The site on [ribosomal protein bS18]-alanine N-acetyltransferase from Bacillota posed a problem of mixed chemistry. Aromatic and aliphatic side chains lay among acidic, basic and polar groups, so a binder had to cover nonpolar surface without stranding charges away from water. The binder was a helical miniprotein of 77 residues. Nothing here was measured: every structure and every outcome was computed.

Target sequence: MSEQTDLVFRLMALEDVDAVWELERLAFPTPWPRDAFVNELTINPNARYVVAVRDGQVIAYCGMWIVLDEAHITNVAVHPACRGQKIGERLMRQMMGLAYLYGARGMTLEVRPSNTVARNMYAKLGFTEQGRRKRYYSDNDEDALIMWVTLHEE

Starting binder sequence: MTMKEKFEKAFNEFMEKQGSKYSEEEREELIERYHILKELGTDDDLQTLISILEGGDPGYAYKNLELMVKYVLYRNS

Co-folded model of the target and the binder:
């Protein structure tokens, strides 16, 4: 028997907000406030959030806004202790499938030019660079690369 | 305070703290988005926007005010 429990991907629920917010604070220098997650789940009709759970613990999350036929990733966070296990890649595949199911035909995200691991992962998933947002990341004024992928049923 | 007054306060505070990170053209665009959103946004839309502005991230705010304008204009078309 494996001692590792398999990952479960599911929609985020209100009961997950504290765990997600804790993960947000670990992952980002300018974390969202707790109430932003509550608002995304309760009053934002465009928002879709997925958690990755292992041993009853939320270890990653990803959110998106689906506006018209476009899915816009809001955040992707993997618990620092769980990085390097392809959790982000699997989570993004879940988001792409869900976005397609909800009518999106394209997905976009922002990524640091310096984050070569994430850029390579997104390239493997079919994303291509389409532009830049200057000084997007407020902690070090790094630009964001804007990446897009066309979504297909699969 | 009304939700519109809360949104105005949040926007003004954000621009005071982060406005210098934008070009003049980008600041003009943000102000136009602000007026559209204040006019057409529901209280729920404005609460979402307040949360974004209070997060304080200039890149995220610039992108998502644009996206929310796209949404509210579509909804009202």
């Amino acid at each position: 028997m494996s001692e590792q429990t398999d990952l479960v991907f599911r929609l985020m629920a209100l009961e997950d907000v504290d765990a997600v917010w804790e993960l947000e604070r670990l992952a980002f220098p300018t974390p969202w406030p707790r109430d932003a997650f509550v608002n995304e789940l309760t009053i934002n009709p465009n928002a879709r959030y997925v958690v990755a759970v292992r041993d009853g613990q939320v270890i990653a999350y990803c959110g998106m806004w689906i506006v018209l036929d476009e899915a816009h990733i809001t955040n992707v966070a993997v618990h620092p202790a769980c990085r390097g296990q392809k959790i982000g890649e699997r989570l993004m595949r879940q988001m792409m499938g869900l976005a397609y199911l909800y009518g999106a035909r394209g997905m976009t995200l922002e990524v640091r030019p310096s984050n070569t691991v994430a850029r390579n992962m997104y390239a493997k998933l079919g994303f291509t660079e389409q532009g830049r947002r200057k000084r997007y990341y407020s902690d070090n004024d790094e630009d964001a690369l804007i990446m897009w992928v066309t979504l297909h049923e699969e | 305070m009304t939700m519109k007054e809360k949104f105005e306060k949040a926007f003004n505070e954000f621009m005071e703290k982060q406005g210098s990170k934008y070009s003049e053209e980008e600041r003009e665009e943000l102000i136009e988005r602000y007026h559209i959103l204040k006019e057409l946004g529901t209280d729920d839309d404005l609460q979402t926007l307040i949360s974004i502005l209070e997060g304080g991230d200039p890149g995220y705010a610039y992108k998502n005010l644009e996206l929310m304008v796209k949404y509210v204009l579509y909804r009202n078309s």

Each trial made one mutation in the baseline, the best binder up to that point.

Trial 1. With S51->Y in place in binder helix 3, predicted binding rose. The serine had rested against target A36 and hydrogen-bonded to N39, whereas the tyrosine lay across D35, A36 and N39. Binder T48 took over the hydrogen bonding to target N39, and the backbone of binder K21 bonded to target R135. Broader coverage of the target helix may have supplied the gain, and Y51 entered the baseline.

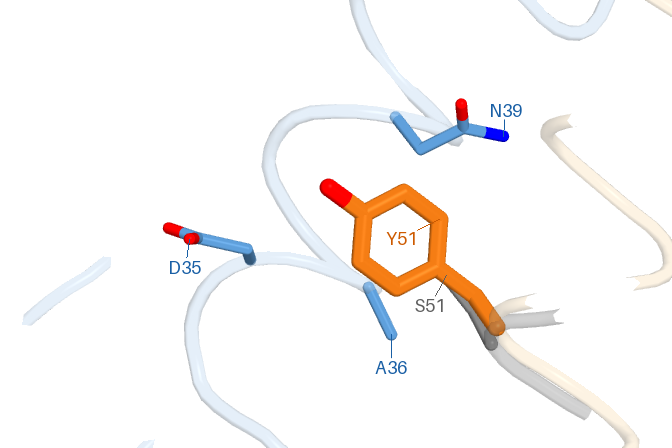
S51->Y, with the old side chain in gray, the new one in orange, and target D35, A36 and N39 in blue. In every panel, a dashed line is a polar contact in that particular model; a bond that most other predictions lack is treated as absent in the text.

Trial 2. In the K21->L variant, the binder's modelled hold on the target was weaker. From helix 1, the lysine had formed a salt bridge with target D141 and a backbone hydrogen bond to R135. Leucine made neither and only grazed target R135 and S138, suggesting that a hydrocarbon side chain had little to offer this polar patch.

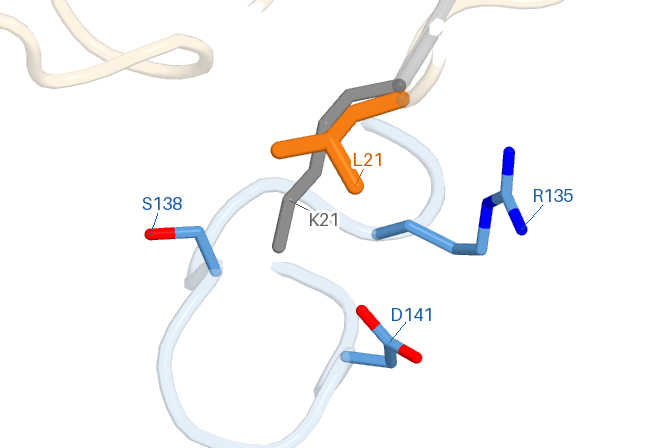
K21->L beside target R135, S138 and D141.

Trial 3. K63->Y, in binder helix 4, amounted to a predicted setback. The lysine had lain against target E110, R133 and Y136, pairing its charge with E110. Tyrosine still touched R133 and Y136 but lost the glutamate, and the missing salt bridge was the likely cost.

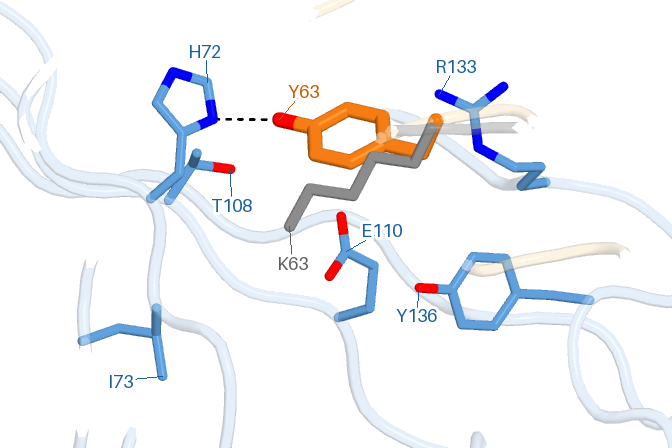
K63->Y among target H72, I73, E110, R133 and Y136.

Trial 4. For the Y74->I variant, the computed strength of binding shrank. Both side chains, late in binder helix 4, leaned on target L68, so the local contacts did not explain the drop. Farther off, binder E26 lost its salt bridge with target R135, which may have contributed.

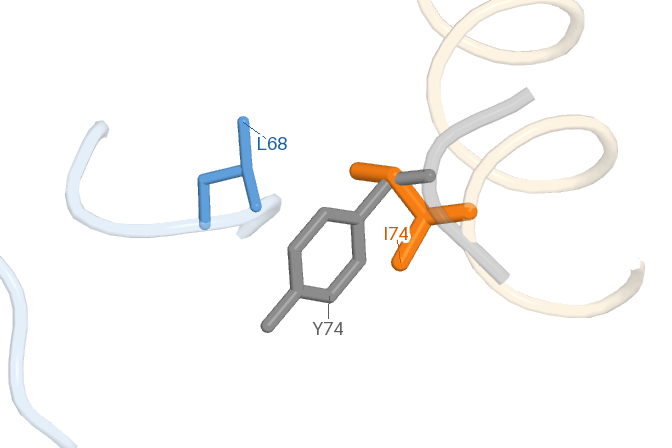
Y74->I next to target L68.

Trial 5. The G59->F variant's affinity was expected to sink below the baseline. The glycine, early in binder helix 4, had scarcely reached target Y136, while phenylalanine pressed against E110, R133, Y136 and I146. However, binder K21 and E26 both let go of target R135, with E26 switching to R133, and binder P58 left target S138. The bulky ring seemed to make its contacts at the expense of existing ones.

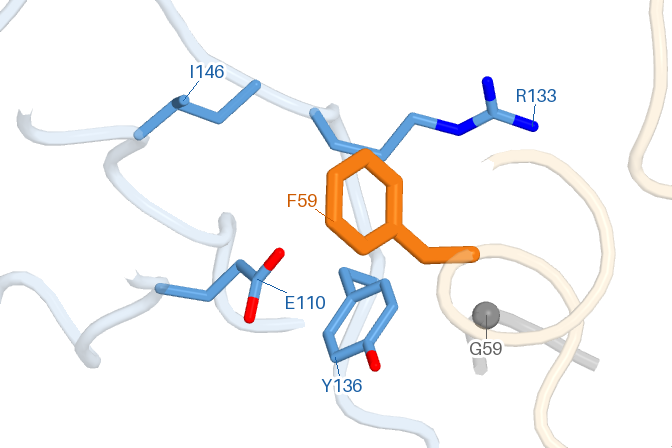
G59->F with target E110, R133, Y136 and I146.

Trial 6. K63->E was worth a look, because it impaired predicted binding. Reversing the charge exchanged the salt bridge to target E110 for one to R133 and left the new carboxylate close to E110. Repulsion between the two acids plausibly outweighed the new pairing.

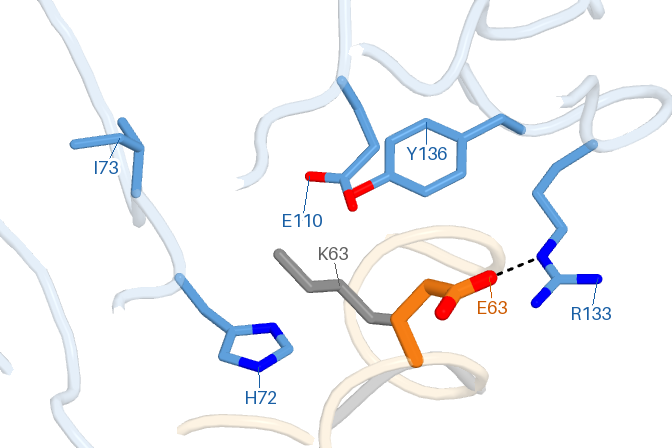
K63->E near target E110, R133 and Y136.

Trial 7. With K63->S in place, computed binding fell. Serine hydrogen-bonded to target E110 but gave up the lysine's salt bridge and its packing against E110, R133 and Y136. Links from binder K21 and E26 to target R135 also disappeared. A short, neutral hydrogen-bond donor was apparently no substitute for a long cation.

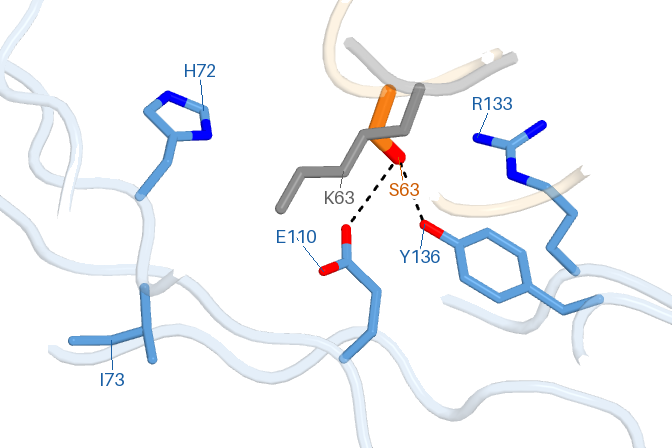
K63->S with target H72, I73, E110, R133 and Y136.

Trial 8. In the Y60->R variant, the binder's predicted hold on the target was far stronger. The tyrosine in helix 4 had packed only against target W32. Arginine kept that contact, added F28, formed a salt bridge with E24 and hydrogen-bonded to the backbone of T30. Nearby, binder Y51, I52 and D57 settled onto target P33, W32 and T30, respectively. Arginine probably suited this spot because its flat, charged end can lie against aromatic rings while donating hydrogen bonds to an acid and a carbonyl. R60 joined Y51 in the baseline.

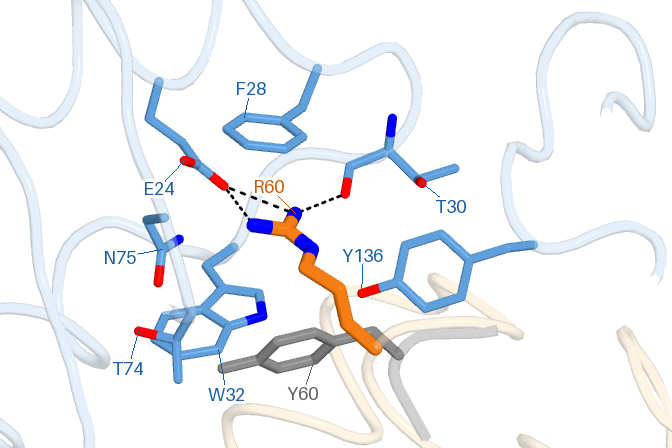
Y60->R among target E24, F28, T30 and W32.

Trial 9. D44->I, in binder helix 3, came out as a large predicted setback. Both residues touched target I43, but the surroundings shifted. Binder T48 lost its hydrogen bond to target N39, and binder Y51 came away from target P33 and D35, while new packing appeared on target I43 and V67. The helix may have been seated differently, though these changes did not clearly account for so large a loss.

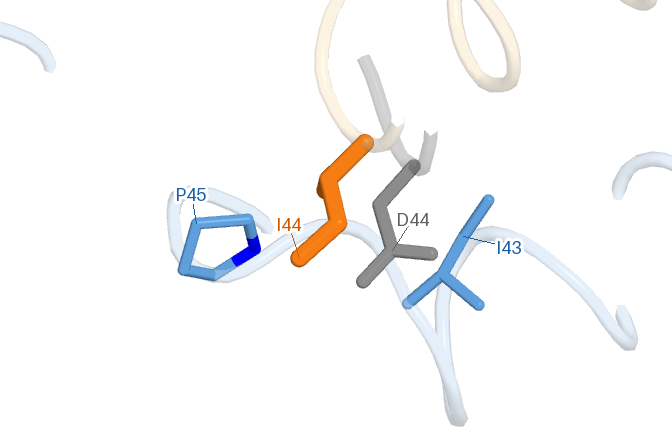
D44->I beside target I43 and P45.

Trial 10. For the Y51->E variant, the modelled strength of binding persisted at about the same level. The tyrosine had covered target P33, D35, A36 and N39. Glutamate kept only D35 and A36 and brought a like charge near D35. That this cost so little suggested the aromatic ring was dispensable. The baseline kept Y51.

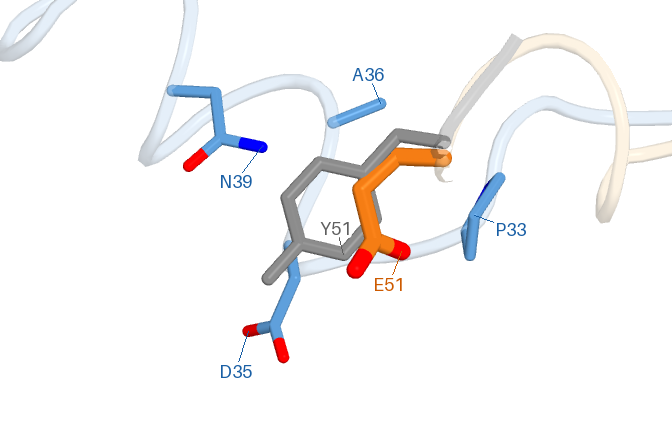
Y51->E with target P33, D35, A36 and N39.

Trial 11. The Y51->P variant's affinity was predicted to rise above the baseline. Proline also kept only target D35 and A36 of the tyrosine's partners. The backbone of binder Q47 now hydrogen-bonded to target N39 in place of binder T48, and Q47 and T48 gained packing against target I43 and N44, respectively. Proline has no amide hydrogen to offer the carbonyl one helical turn earlier, which may have freed that group on Q47 for the target. The baseline now carried P51 and R60.

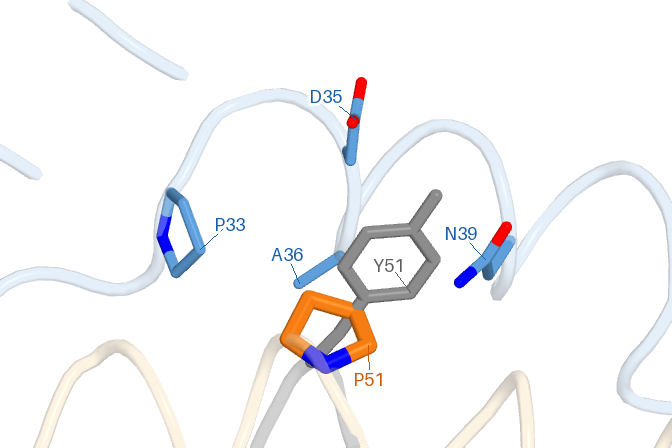
Y51->P against target P33, D35, A36 and N39.

Trial 12. K63->F was of interest because it impaired modelled binding. In this baseline the lysine both paired with target E110 and hydrogen-bonded to the backbone of I73. Phenylalanine rested on target H72 and E110 but could form neither polar bond. As with tyrosine, glutamate and serine, loss of the positive charge was the simplest explanation.

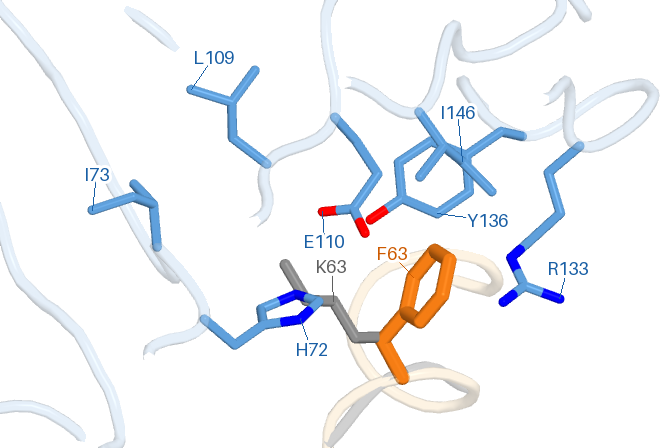
K63->F among target H72, I73, E110 and R133.

Trial 13. With K21->R in place, predicted binding stayed about level. Arginine preserved the salt bridge to target D141 and added contact with S138, but brought its charge close to target R135. These effects may have cancelled, and K21 was retained.

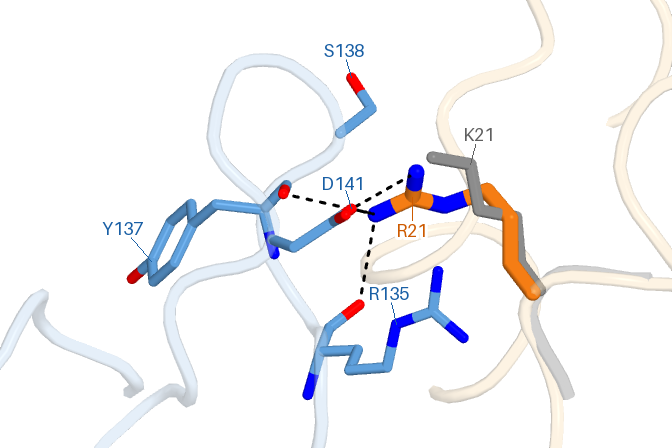
K21->R near target R135, Y137, S138 and D141.

Trial 14. In the N64->V variant, the binder's computed hold was essentially unchanged. The asparagine in helix 4 had sat against target W65, and valine reached both W65 and W32. The extra nonpolar contact brought no evident benefit, so N64 stayed.

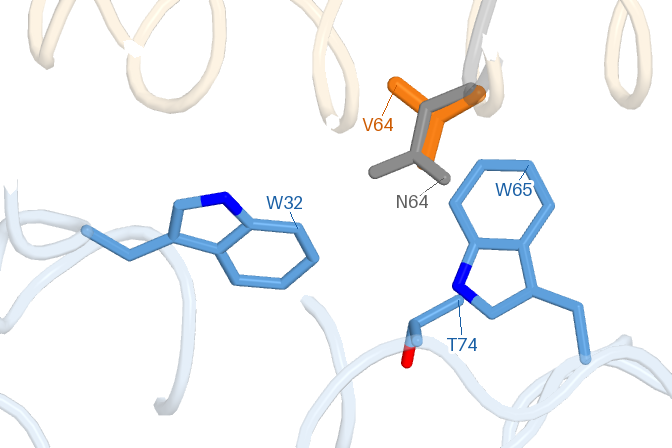
N64->V with target W32, W65 and T74.

Trial 15. G55->A, in binder helix 3, was a neutral change in the prediction. Glycine had only brushed target T30, P31 and P33, while alanine met W32. Binder P51 traded target D35 for P33. There seemed to be room for a methyl group but no reward for it, and the baseline kept glycine.

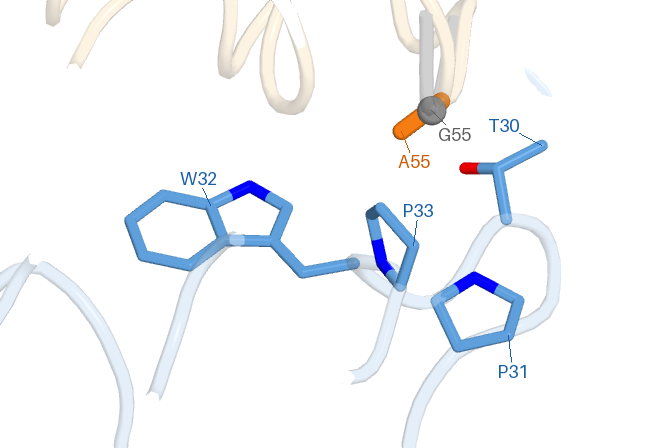
G55->A beside target T30, P31, W32 and P33.

Trial 16. For the G59->V variant, the expected strength of binding held steady. Valine turned glycine's faint touch on target Y136 into packing against Y136 and Y137, and binder R60 gained a hydrogen bond to target N75. In exchange, binder K21 lost its salt bridge to target D141, and binder P58 left target S138. Gains and losses apparently balanced, as they had not for the larger phenylalanine in an earlier baseline. G59 remained.

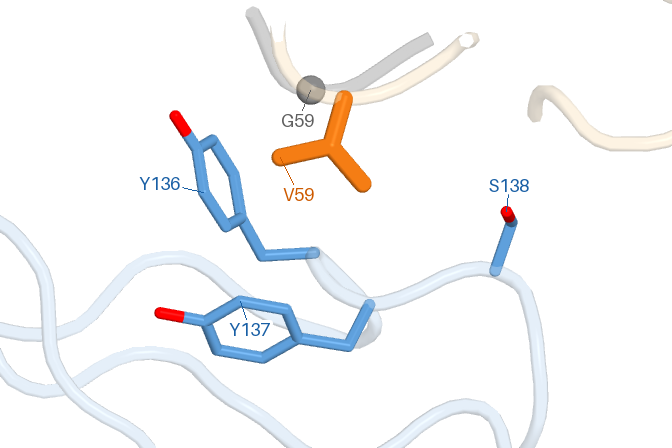
G59->V next to target Y136, Y137 and S138.

Trial 17. The E66->S variant's affinity was predicted to stay roughly level with the baseline. The glutamate in binder helix 4 had formed a salt bridge with target R133, whereas serine made no lasting contact. Binder E26 and Y62 engaged that arginine instead, which may have covered the loss. The mutation was not carried forward.

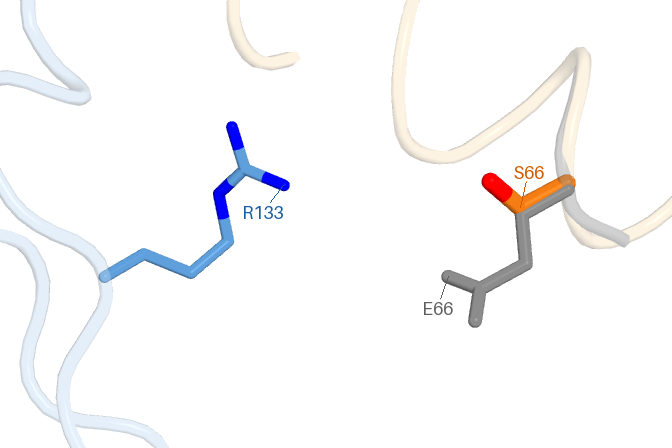
E66->S with target R133.

The best design was the variant from trial 11, which differed from the start by S51->P and Y60->R. It ranked far above the start in predicted binding, and its interface was modelled with confidence.

Final binder sequence: MTMKEKFEKAFNEFMEKQGSKYSEEEREELIERYHILKELGTDDDLQTLIPILEGGDPGRAYKNLELMVKYVLYRNS

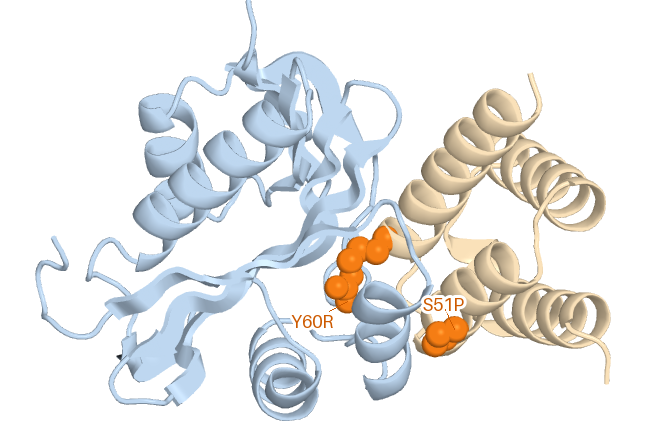
The whole final complex, with the target in pale blue, the binder in pale orange and the side chains that differ from the start as orange spheres.

Overall, the predictions favored a binder that placed long, positive side chains from helix 4 against the target's acids. Arginine at binder position 60 gave the largest gain, engaging target E24, the T30 backbone and the rings of F28 and W32. Lysine at 63, paired with target E110, outranked every replacement tried. At binder position 21, either lysine or arginine served near target D141, although that salt bridge was lost in one variant without net cost. Alongside these charges, binder T48, N64, L67 and M68 covered target W65, binder I52 met target W32, and binder K70 and Y74 lay against target L68.

In binder helix 3, the predictions preferred proline at 51, facing target D35 and A36, with tyrosine and glutamate about equal behind it and serine below tyrosine. Alanine at 55, valine at 59 or 64 and serine at 66 were each tolerated in the binder without benefit. The predictions disfavored aromatic, acidic or short neutral residues at 63, leucine at 21, phenylalanine at 59, isoleucine in place of Y74 and, most strongly, isoleucine in place of D44.